Nanobody design against a Peribacillus PadR family regulator

The starting design was a nanobody set against a mostly helical surface of its target, a PadR family transcriptional regulator from Peribacillus. All structures and binding effects here were computed, not measured, and may be mistaken.

Target sequence: MEDKLNQLKRAMKRTVFADVKFTDKQKTAIKQRLVQAKESDEEVMIAIFRILQEDQSGYQIMSSLIRRGIEKFTEQEGILYTMLHDLEQRGFIEAKWEQTEKKSYCLSNKGRRMLAKSESKQNAGSYILQTVLEG

Starting nanobody, numbered sequentially rather than by an antibody scheme: EVQLLESGGGEVQPGGSLRLSCAASGFTVSSSPMSWYRQAPGKQREWVSVILTDGETYYAESVKGRFTISRDNAKNTLYLQMSSLRAEDTAVYYCARILLLYFGRYSFSWGQGTLVTVKP

In silico complex, binder last:
């Protein structure tokens, strides 16, 4: 968290904005947008893990995300499938085929253990996201 | 250095077919998820199809059963076979490479697009 925020602050200083004087209110709004973007990723990750405690198709996952107010993948559904594939390759979820017609997903044993550990944290989504990024 | 060049767009009657091609350079098409997007006049760019590194394919509901994404690794080319075209399919079609920055965040390399017009 802190390292990425500091990297972004340095990038902002090196851009055209380096010579622009921001009010305190503008600085706060910029920081809030950066924090909100990070929190959105954390929110999505914990939601996906919670949804996949049970077998779900890609359609069911999308519908569940929308019901939870997560519309990140609307008009960009290919990103969801890419993310699910990445989670599968990293061993956090498993895929099943039902009679060759439908692919469904669920948490693997590794994914279930990580979700269980995350539920004892103050920020479960941050824990899951960090753990997936590391390995 | 990554470049994507779409071709194969044109005018077609409703019910017709077209095959779009996307020639890639600077990377191997099988090494990344590859996707097609489209943008109709006055609308946001929308996802059409993706082919994952293991060859699995997915489609937007609006094109499922009518469009087929594929790749030819020897030619380093991505394809979109479109059939049963409708007026609603009129758009500029974009080839895209999906690159993982970190989990939950993806970067796209885009082609310039190729226009498909389905005449009423």

The binder's CDR3 placed F103 among the target's hydrophobic M45, M83, L87, V132 and L133, and paired R105 with target D41. Framework W47, CDR1 and CDR2 lay along the target helix from E77 to H85, while binder E56 formed a salt bridge with target K103.

Trial 1 made L52Y, D54L and Y58W in CDR2. L52 had rested on target H85, D54 had grazed it, and Y58 had met target Y81 and Y105. Predicted affinity fell sharply, and the variant could not be placed reliably. Larger rings may have crowded the helix.

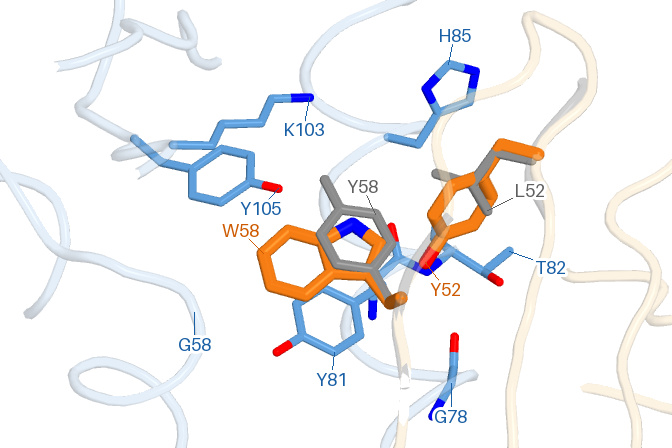
L52Y and Y58W overlaid on the earlier pose, with old side chains gray, new ones orange, and target residues including Y81 and H85 blue. Here and below, any dashes link polar atoms that lie close in one sampled model; the text goes by what most predictions agree on, which may be fewer bonds.

Trial 2 combined F103D, G104A and R105H in CDR3. F103 had occupied the hydrophobic patch, the G104 backbone had hydrogen-bonded to target K72, and R105 had paired with target D41. Predicted affinity fell, with no dependable pose. Putting an acid near target D41 while removing its partner was plausibly costly.

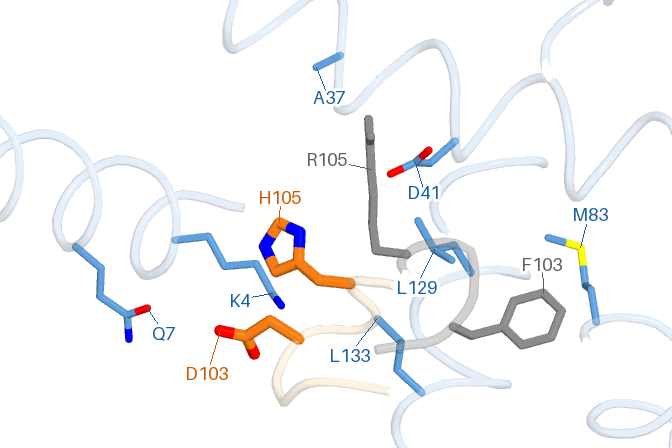
F103D and R105H overlaid on the earlier pose, near target D41, M83 and L133.

Trial 3 introduced D54T, F103T and F108M, replacing residues at the target's H85, hydrophobic patch and I79, respectively. Predicted affinity held about level. T103 still touched target M45 and L87 and hydrogen-bonded to D86, suggesting that a ring was dispensable there.

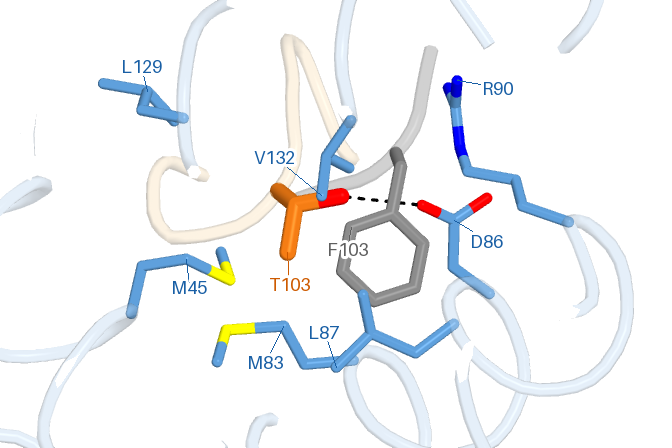
F103T among target M45, D86 and L87.

Trial 4 tested S107Y, at a CDR3 position without steady target contact. The result was a fall in predicted affinity. The pose became uncertain, so contacts offered no explanation.

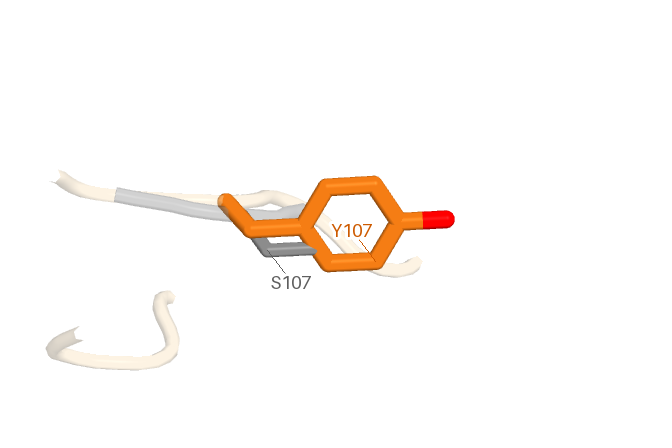
S107Y overlaid on the earlier pose, with no target residue close enough to draw.

Trial 5 made Y58H, replacing a tyrosine that leaned on target Y81 and hydrogen-bonded to target Y105. Predicted affinity rose, and this became the baseline. H58 kept the Y81 contact without the hydrogen bond, and binder Y106 lost its bond to target D86. The smaller ring may have fitted better, though the contacts did not explain the gain.

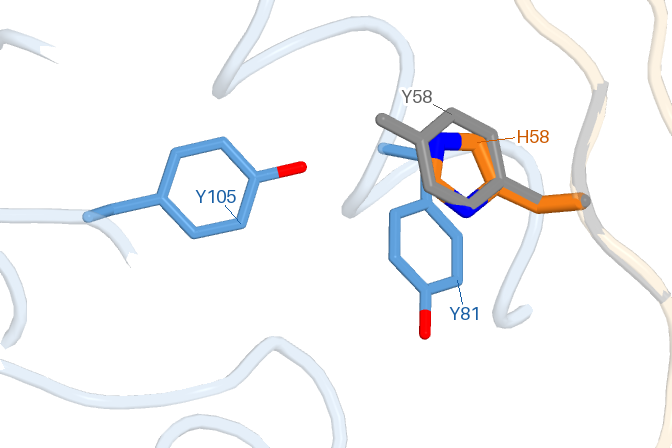
Y58H beside target Y81 and Y105, with the old binder overlaid on the new pose.

Trial 6 repeated S107Y on this baseline, where the serine brushed target F17. Predicted affinity was essentially unchanged. Y107 reached target Q32 in a shifted pose, so its effect apparently depended on the surrounding design.

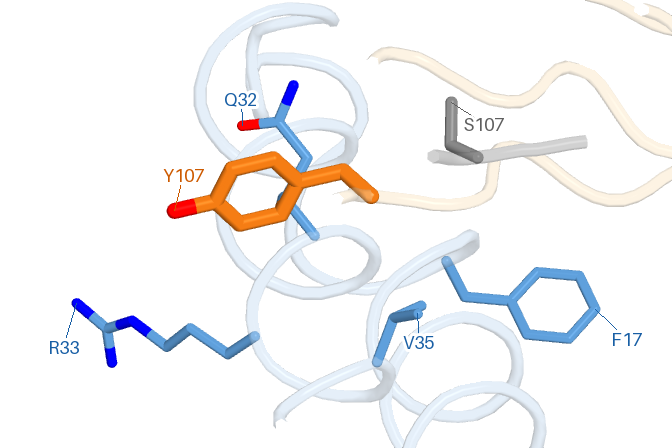
S107Y near target F17 and Q32.

Trial 7 brought together L52P, Y102F, G104N and F108R, whose original residues contacted target H85, L34, K72 and I79, respectively. Predicted affinity dropped steeply. The pose shifted, with N104 hydrogen-bonding to target D41 and K72, and R108 to target Q76. Proline may have distorted CDR2 enough to outweigh those bonds, but its effect was not isolated.

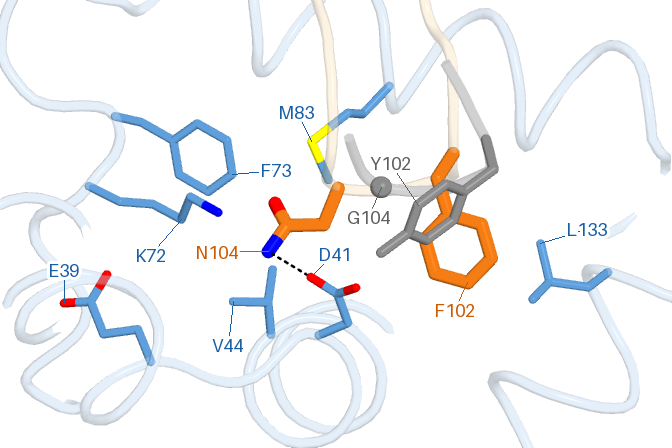
G104N and Y102F with target D41, K72 and L133.

Trial 8 tried F108L alone, removing a ring that lay against target I79. There was little change in predicted affinity. L108 only skimmed that residue, but in the shifted pose binder I98 reached it and framework Y37 hydrogen-bonded to target Q76, perhaps compensating.

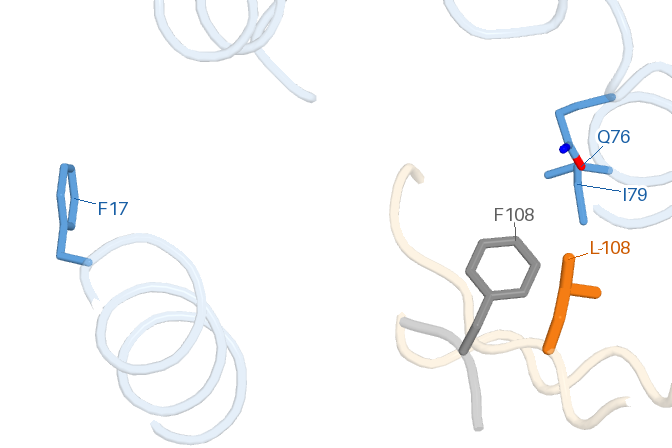
F108L near target Q76 and I79.

Trial 9 combined D54S, L101I, G104L and F108L. D54 had hydrogen-bonded to target H85 and the G104 backbone to target K72, while F108 touched target I79 and L101 had no steady partner. Predicted affinity rose, and all four substitutions entered the baseline. L104 kept the backbone bond and added contact with target D41, V44, K72 and M83, while binder W47 lost its backbone bond to target E75. Since F108L alone had been neutral, leucine filling the space beside glycine was a likely, though unproven, contributor.

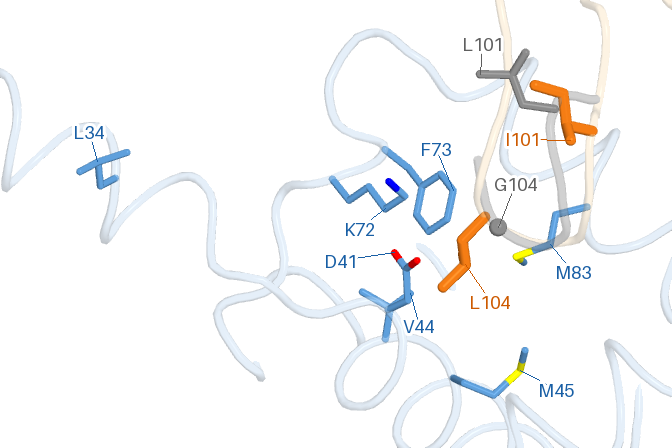
G104L and L101I with target D41, V44, K72 and M83.

Trial 10 made E56W, where glutamate touched target W97 and formed the salt bridge with target K103. Predicted affinity declined. Tryptophan touched both residues but could not pair with lysine's charge, suggesting that the salt bridge mattered more than bulk.

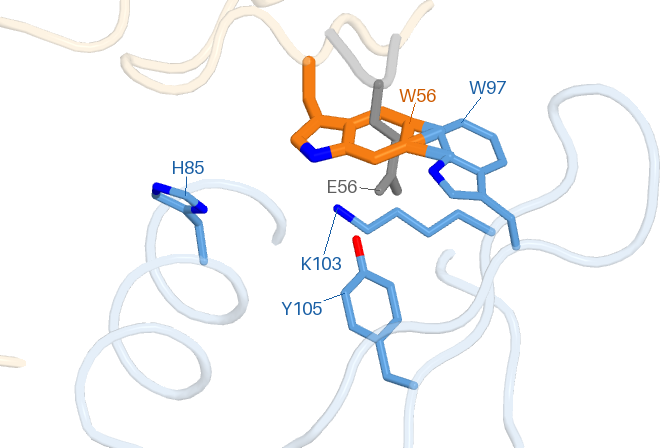
E56W beside target W97 and K103.

Trial 11 applied L52I, F103H, Y106P and L108F. L52 had met target T82 and H85, F103 the hydrophobic patch, and Y106 and, faintly, L108 target I79. A large fall in predicted affinity followed. H103 moved to target D86 and R90, and binder L104 lost its backbone bond to target K72. Histidine probably suited the patch poorly, and proline may have bent CDR3.

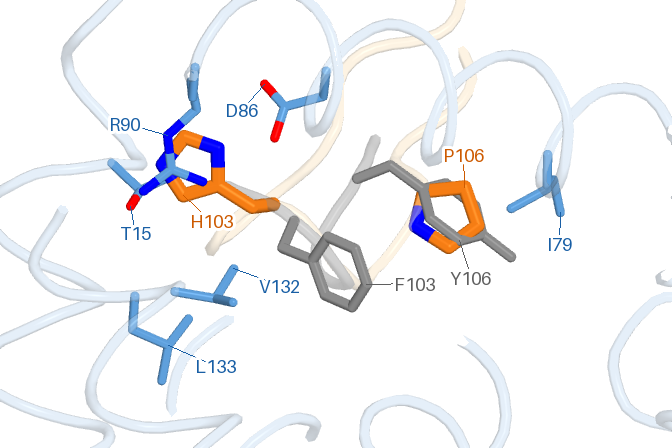
F103H and Y106P near target I79, D86 and R90, with the old binder overlaid on the new pose.

Trial 12 made L52N, Y106Q and L108T, at the same positions facing target T82, H85 and I79. Predicted affinity fell far below the baseline. N52 hydrogen-bonded to target T82 and Q106 stayed on target I79, but T108 had no steady contact and binder Y37 left target Q76. These polar groups may have cost more to strip of water than they returned.

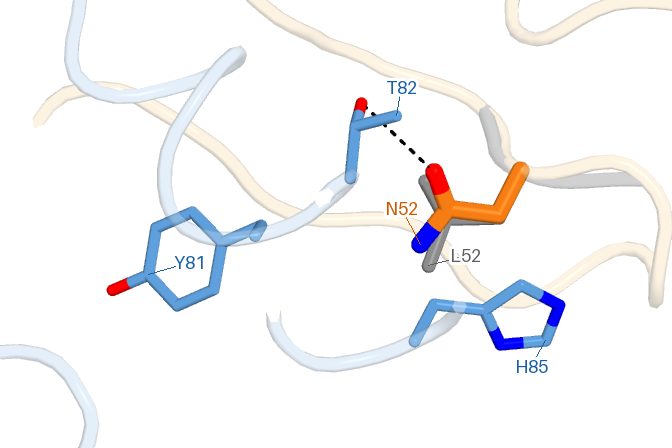
L52N near target Y81, T82 and H85, with the old binder overlaid on the new pose.

Trial 13 combined P33S in CDR1 with F103V and S107Y. P33 had rested on target T82 and F103 on target M45, M83 and L87, while S107 lacked a steady partner. Predicted affinity went up, making this the baseline. S33 hydrogen-bonded to target T82, V103 met target M45, L87 and V132, and Y107 made no lasting contact. Binder L52 and I98 gained contacts along the helix, so the smaller residues may together have allowed closer seating.

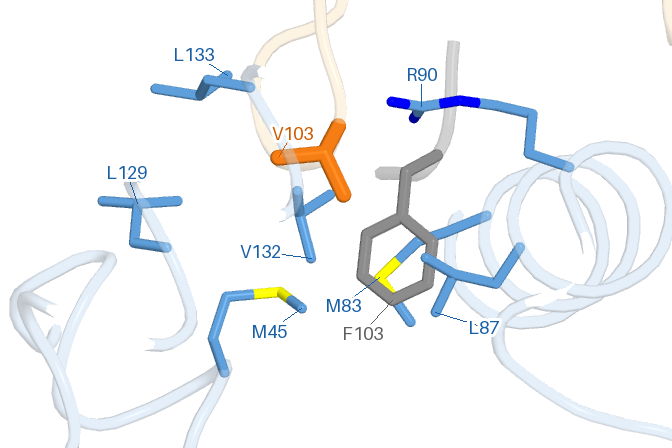
F103V among target M45, L87 and V132.

Trial 14 introduced S33R, R105N and Y107A. S33 had bonded to target T82 and R105 to target D41, with Y107 unengaged. Predicted affinity fell heavily. R33 touched target T82 without the hydrogen bond, N105 met target L34 instead of forming the salt bridge, and binder I98 lost helix contacts. Both the missing bonds and arginine's bulk could have contributed.

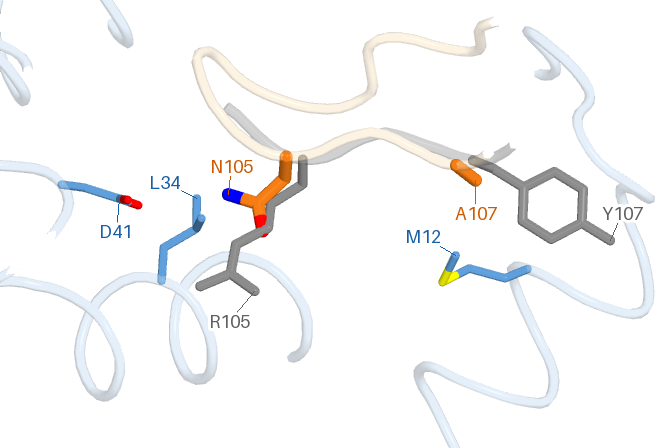
R105N and Y107A near target L34 and D41, with the old binder overlaid on the new pose.

Trial 15 made H58Y, V103L, Y107S and L108S. H58 had touched target Y81, V103 the patch and Y107 nothing steadily, while L108 grazed target Q76 and I79. Predicted affinity went down. Y58 regained its bond to target Y105 and L103 stayed on hydrophobic residues, but S108 lost contact and binder Y37 left target Q76. As in trial 12, a polar residue at 108 may have loosened that edge.

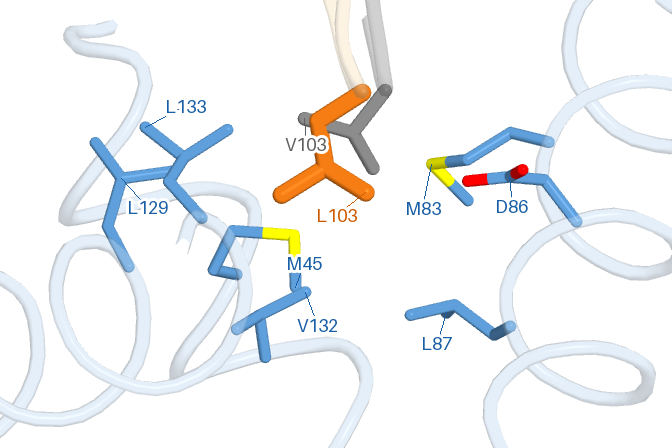
V103L among target M45, L129, V132 and L133.

Trial 16 tested L100H, I101L and V103E. L100 had lain on target T82 and D86 and V103 on the patch, while I101 had no regular partner. This lowered predicted affinity. L101 reached target A11, but H100 lost steady contact and E103 sat near target D41. Charge repulsion and lost hydrophobic contact were likely causes, consistent with trial 2.

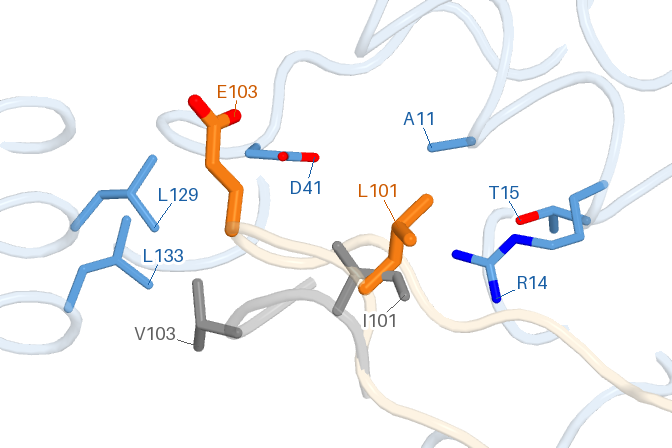
V103E and I101L near target A11, D41 and L133, with the old binder overlaid on the new pose.

Trial 17 combined H58Y, I101P and Y107S. Of the old residues, only H58 had a steady contact, with target Y81. Predicted affinity fell. Y58 again bonded to target Y105, while binder L104 lost its packing against target K72. The result fitted a preference for histidine at 58, though proline could also have reshaped CDR3.

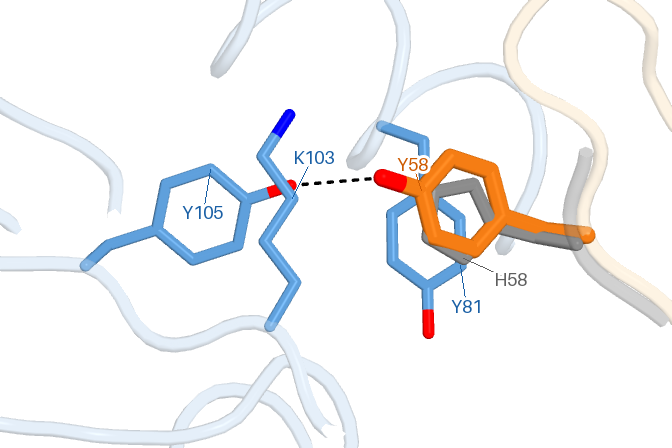
H58Y with target Y81, K103 and Y105.

Trial 18 made V50K, E56Y and Y106P. V50 had covered target G78 and Y81, E56 had paired with target K103, and Y106 had touched target I79. The fall in predicted affinity was large, and no reliable pose emerged. A buried lysine, a missing salt bridge and a constrained loop were all plausible causes.

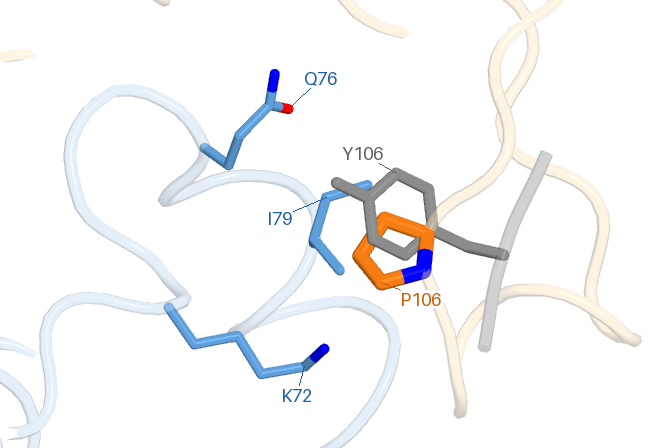
Y106P overlaid on the earlier pose, near target K72, Q76 and I79.

The best design came from trial 13, with predicted affinity far above the start and a confidently modelled interface. It carried P33S, D54S, Y58H, L101I, F103V, G104L, S107Y and F108L.

Final sequence: EVQLLESGGGEVQPGGSLRLSCAASGFTVSSSSMSWYRQAPGKQREWVSVILTSGETHYAESVKGRFTISRDNAKNTLYLQMSSLRAEDTAVYYCARILLIYVLRYYLSWGQGTLVTVKP

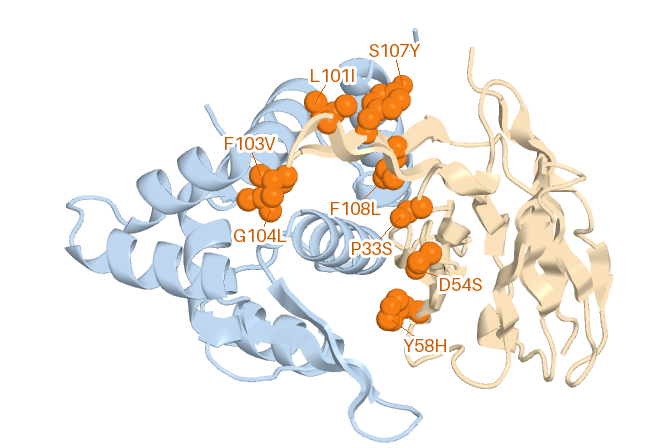
The final complex, with the target pale blue, the binder pale orange and side chains changed from the start as orange spheres.

Overall, the predictions favored largely hydrophobic cover of the target's E77 to D86 helix, supplied by binder W47, V50, L52, I98, L100 and Y106. Alongside it they favored histidine at binder position 58, the only gain isolated to one substitution, and a design with serine at 33 bonding to target T82. The target's patch around M45 was best served by aliphatic residues at binder 103 and 104, although threonine was tolerated at 103. Binder E56 and R105 supplied complementary charges for target K103 and D41.

The predictions went against removing either salt bridge, and against variants with an acid at binder 103, a long basic residue at 33 or 50, proline at 52, 101 or 106, or a polar residue at 108. Apart from the loss of E56, these cautions came from combined substitutions, so each remained an inference.